Q: What is the target?

A: An AraC effector-binding domain-containing protein from Erythrobacteraceae. The site centers on a helix, neighboring strands and their flanking loops.

Q: Here is the target sequence: MQQLIRCLKFLQKPRRVEGEPSNSLDIEVVSLDPFRLLAIRNTGDYDELNAGYAKLFELVLQQVEPSDLRGIYGIPHDDPRITPASECRFDCALATGAVGQPLGDLKGVRVSSGEYIRLRRTGSYDALHDSIDLVYAFAIEVLSRELAQEPLLFHYLDDPEEIEDEEELRTDIFLPLAAEGRSDDPPVFRNRVNLRGDNSPL

And the starting minibinder: SEEELLKEFKEKLEKIQDEAFEEFRKIAKDEDLYKKARKIVKKYRDRVKALREEFKEILEKVGLYPEQNSPFGLPLDELLKL

How should I read the results?

A: The structures and binding effects, however plausible, are computed rather than measured. Each variant mutates the binder and is compared with the current lead, the best design so far.

Q: What does R25M+Y34T+R45Q+Q68H do?

A: It is far inferior by the score, and no reliable complex emerges. In the starting binder, Tyr34 on helix 2 lies against target Leu25 and Leu134 and hydrogen-bonds to target Arg121 and Ser131. Threonine probably cannot reach as far, but the other mutations also replace contacting residues and may share the blame.

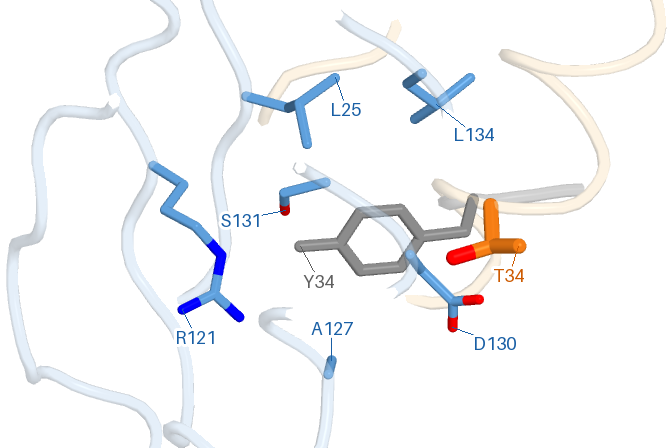
Y34T, with the old side chain gray, the new one orange, and target residues including Leu25, Arg121, Ser131 and Leu134 blue. In every panel, a dashed line is a polar contact in that particular model; the text counts only contacts that most of the models share.

Q: And R25N alone?

A: It is predicted to improve binding and becomes the current lead. Arg25, on binder helix 1, forms a salt bridge with target Asp26. Asparagine instead hydrogen-bonds to that aspartate and to the backbone of target Ile27, while its own backbone bonds to target Asn23. A short amide seems to suit this strand.

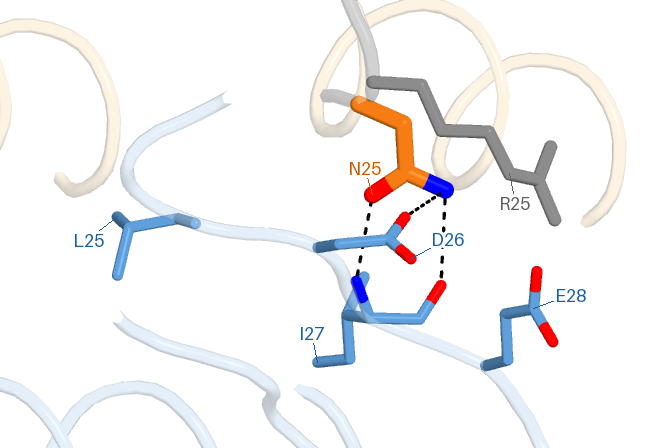
R25N beside target Leu25, Asp26, Ile27 and Glu28.

Q: How does L80W fare?

A: It is level by the score, so the lead stands. Either side chain on binder helix 3 rests on target Ala137, and the larger ring finds no additional partner.

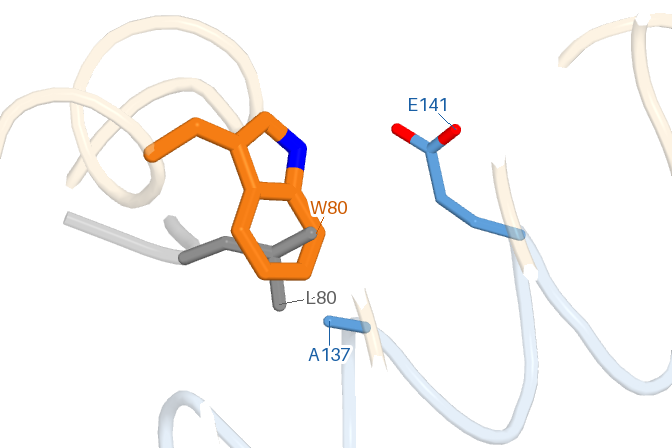
L80W with target Ala137 and Glu141.

Q: What about L74F?

A: Predicted binding is essentially unchanged. The pose shifts, but neither residue in this binder loop holds a steady contact with the target.

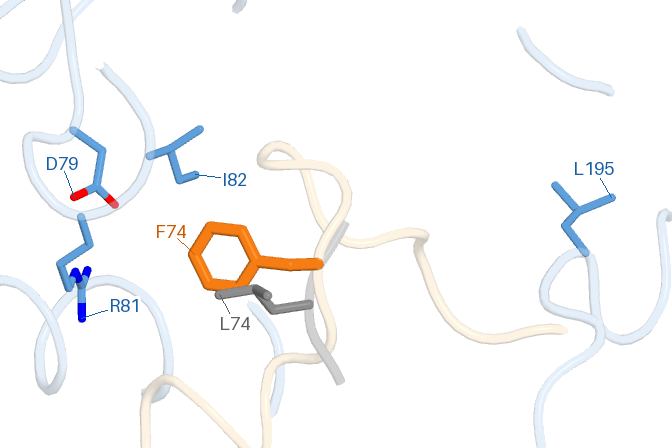
L74F near target Asp79, Arg81 and Ile82.

Q: And Q68S?

A: The calculation has no preference. Gln68, in the same binder loop, only grazes target Glu146, and serine merely brushes target Asn191 and Arg192.

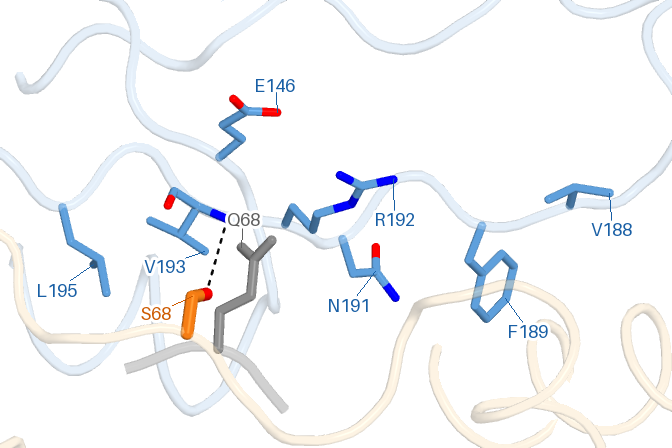
Q68S with target Glu146, Asn191 and Arg192.

Q: What comes of V41I?

A: It roughly ties by the score and is not kept. Val41 on binder helix 2 touches target Ala137, while isoleucine also reaches target Leu134 and Phe138. The extra methyl group fits, though the added contacts bring no evident benefit.

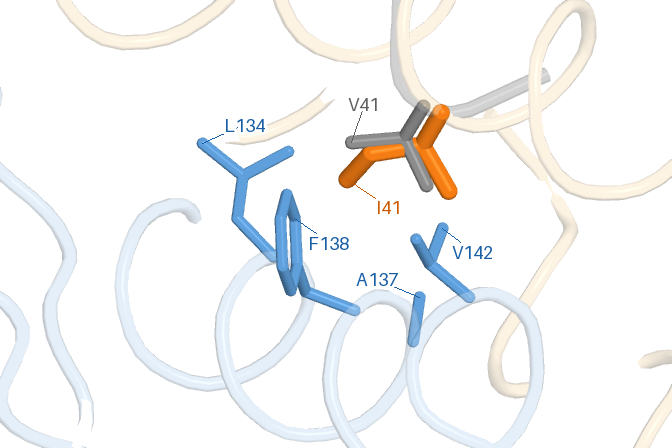
V41I among target Leu134, Ala137 and Phe138.

Q: How about A20N+R45K+F72I+L79R?

A: The calculation strongly disfavors it and cannot place the binder reliably. In the lead, binder Ala20, Arg45 and Phe72 meet target Phe138, Glu141 and Tyr136 respectively, and binder Leu79 skims target Asp133. Pushing a larger, polar asparagine against the phenylalanine may be costly, but its effect is not isolated.

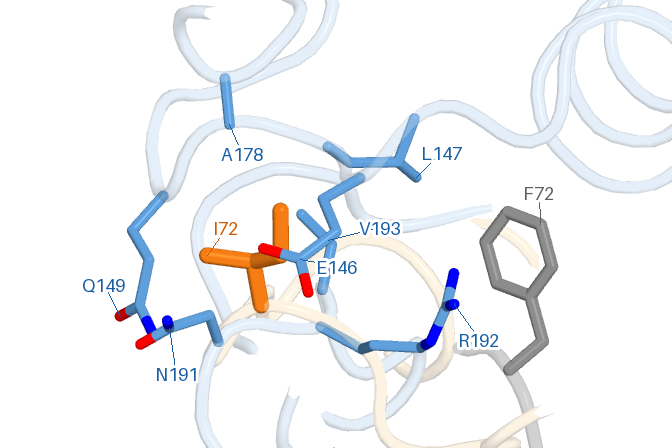
F72I with target Glu146, Leu147 and Arg192.

Q: What does V41P do?

A: It is predicted to impair binding severely. Proline keeps the contact with target Ala137 and adds target Phe138 and Glu141, but the pose shifts, and binder Tyr44 and Val48 both leave target Val142. Lacking a backbone amide hydrogen, proline probably distorts helix 2.

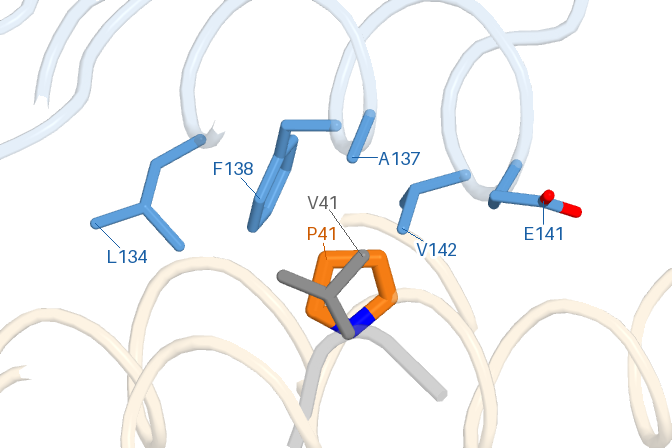
V41P beside target Ala137, Phe138, Glu141 and Val142.

Q: And R45L+F72V+L76H+L79N?

A: By the score, this variant is far inferior. Binder position 45 still meets target Glu141, but the binder moves and the other mutated residues disengage. Binder Phe72's contact with target Tyr136 is gone, as is Leu76's with target Ile140 and Glu141. Losing this nonpolar cover plausibly loosens the loop and helix 3.

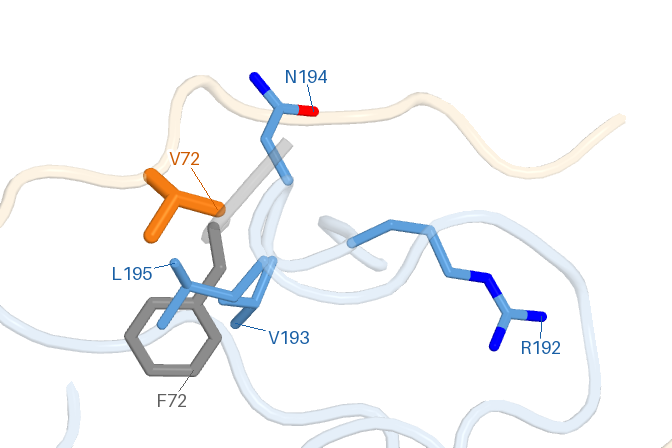
F72V near target Arg192, Val193, Asn194 and Leu195.

Q: What happens with R45K+G63W+E67N+L82H?

A: The calculation is indifferent, and the lead stays. Lysine lies against target Glu141 as arginine does, preserving the positive charge. In the binder's loops, Trp63 just brushes target Val188, position 67 remains unengaged, and His82 gives up leucine's contact with target Asp133.

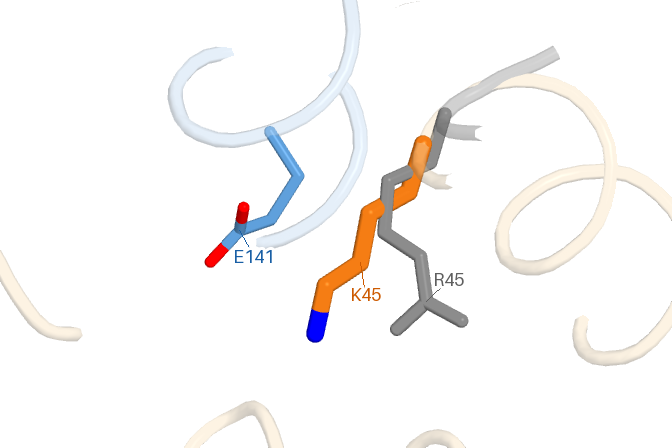
R45K beside target Glu141.

Q: What about N25R+P66M+Q68E+L82N?

A: It is disfavored by the calculation. Restoring binder Arg25 removes asparagine's hydrogen bonds and leaves only a glancing contact with target Asp26. Binder Met66 and Glu68 scarcely reach the target, and Asn82 loses target Asp133. The reversal is a likely contributor, given the result for R25N alone.

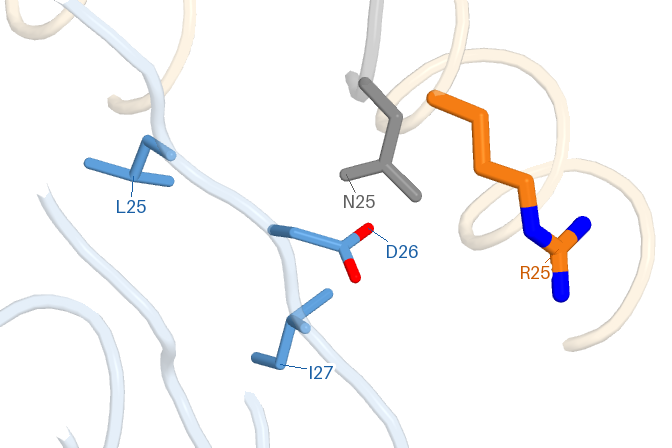
N25R with target Leu25, Asp26 and Ile27.

Q: How does A37V fare?

A: It is predicted to impair binding greatly, leaving no dependable pose. Ala37 on binder helix 2 sits against target Leu134. That spot apparently has room for a methyl group but not a branched side chain, and valine is also a poorer helix former.

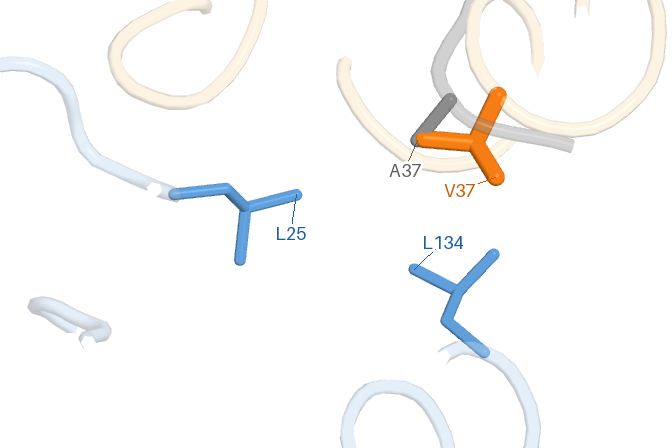
A37V beside target Leu25 and Leu134.

Q: And L33F?

A: It is inferior by the score. Leu33 on binder helix 2 contacts target Ser24 and Leu25, whereas phenylalanine meets target Arg121 and Leu134. The binder shifts, and its Phe24 loses target Leu25 and Leu119, suggesting that the ring fits at its neighbors' expense.

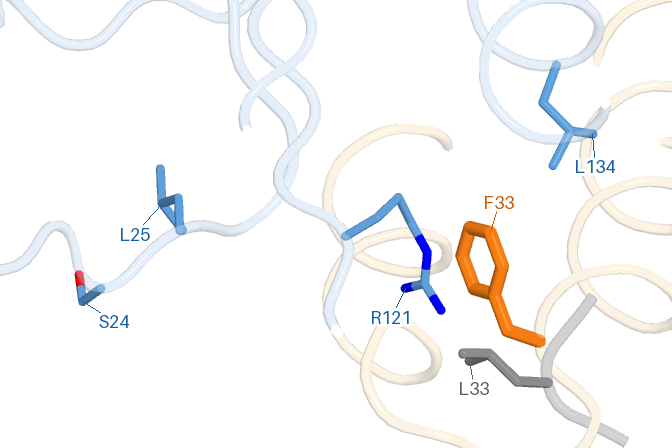
L33F among target Ser24, Leu25, Arg121 and Leu134.

Q: What does Q68N do?

A: Predicted binding stays about the same. Shortening this binder loop residue removes only a faint contact with target Glu146, so there seems little to lose.

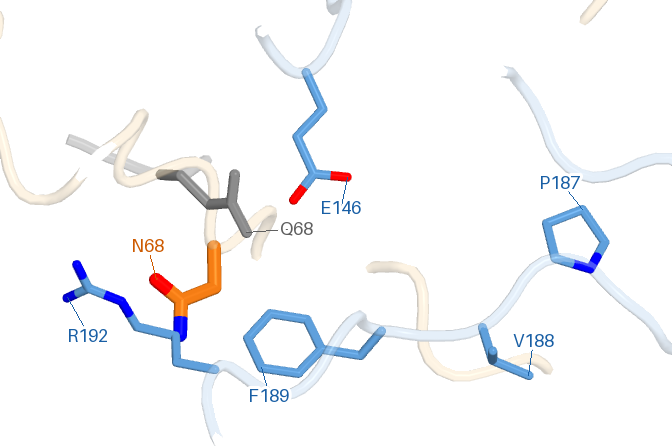
Q68N near target Glu146, Phe189 and Arg192.

Q: How about Y44Q?

A: It is heavily disfavored by the calculation, which finds no convincing complex. Tyr44 on binder helix 2 covers target Val142. Flexible, polar glutamine is presumably a poor substitute for a broad ring against that nonpolar side chain.

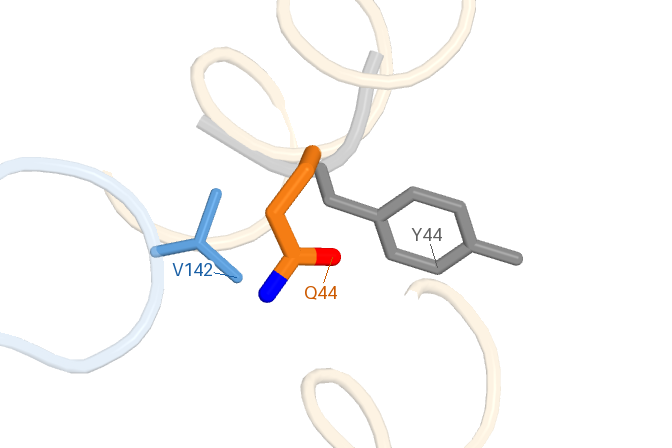
Y44Q beside target Val142.

Q: And Q17N+E22Y+L33E+L76T?

A: This variant is superior by the score and becomes the current lead. Binder Glu33 hydrogen-bonds to target Ser24, and binder Thr76 to target Glu141, where the leucines offer only packing. Binder Asn17 still touches target Leu143 but loses glutamine's hydrogen bonds to the target backbone, while position 22 stays out of contact. Elsewhere, binder Lys29 and Gln68 gain bonds to the backbones of target Glu167 and Arg145, respectively. Better polar pairing may explain the gain, but no single mutation can be credited.

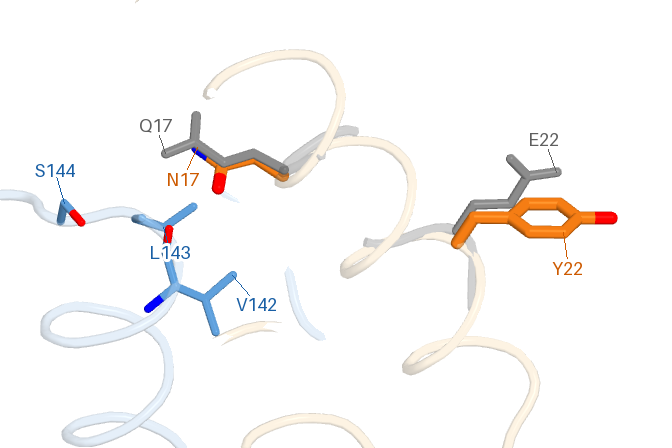
Q17N+E22Y with target Val142, Leu143 and Ser144.

Q: Which design is best overall?

A: The one carrying Q17N+E22Y+R25N+L33E+L76T, which is far superior to the start by the score and has a confidently predicted interface. Its sequence is: SEEELLKEFKEKLEKINDEAFYEFNKIAKDEDEYKKARKIVKKYRDRVKALREEFKEILEKVGLYPEQNSPFGLPTDELLKL

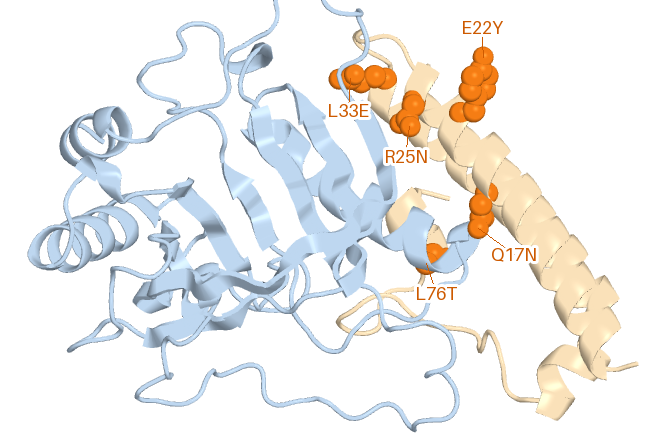
The whole final complex, with the target pale blue, the binder pale orange and side chains that differ from the start as orange spheres.

Q: What does this target want from a binder?

A: The predictions favor a nonpolar core with a polar rim. Binder Phe21, Phe24 and Tyr34 cover the patch formed by target Leu25, Ile27, Leu134 and Phe138. Single mutations argue for a small residue at binder position 37, valine or isoleucine at 41, an aromatic ring at 44 over target Val142, and asparagine at 25 to hydrogen-bond along the target strand.

Combined mutations suggest, less firmly, hydrogen-bonding side chains at binder positions 33 and 76 and nonpolar ones at 72 and 79. The substitutions tried alone at 68, 74 and 80 make little difference. The calculation disfavors proline within helix 2, added bulk at 37, phenylalanine at 33 and glutamine in place of the ring at 44.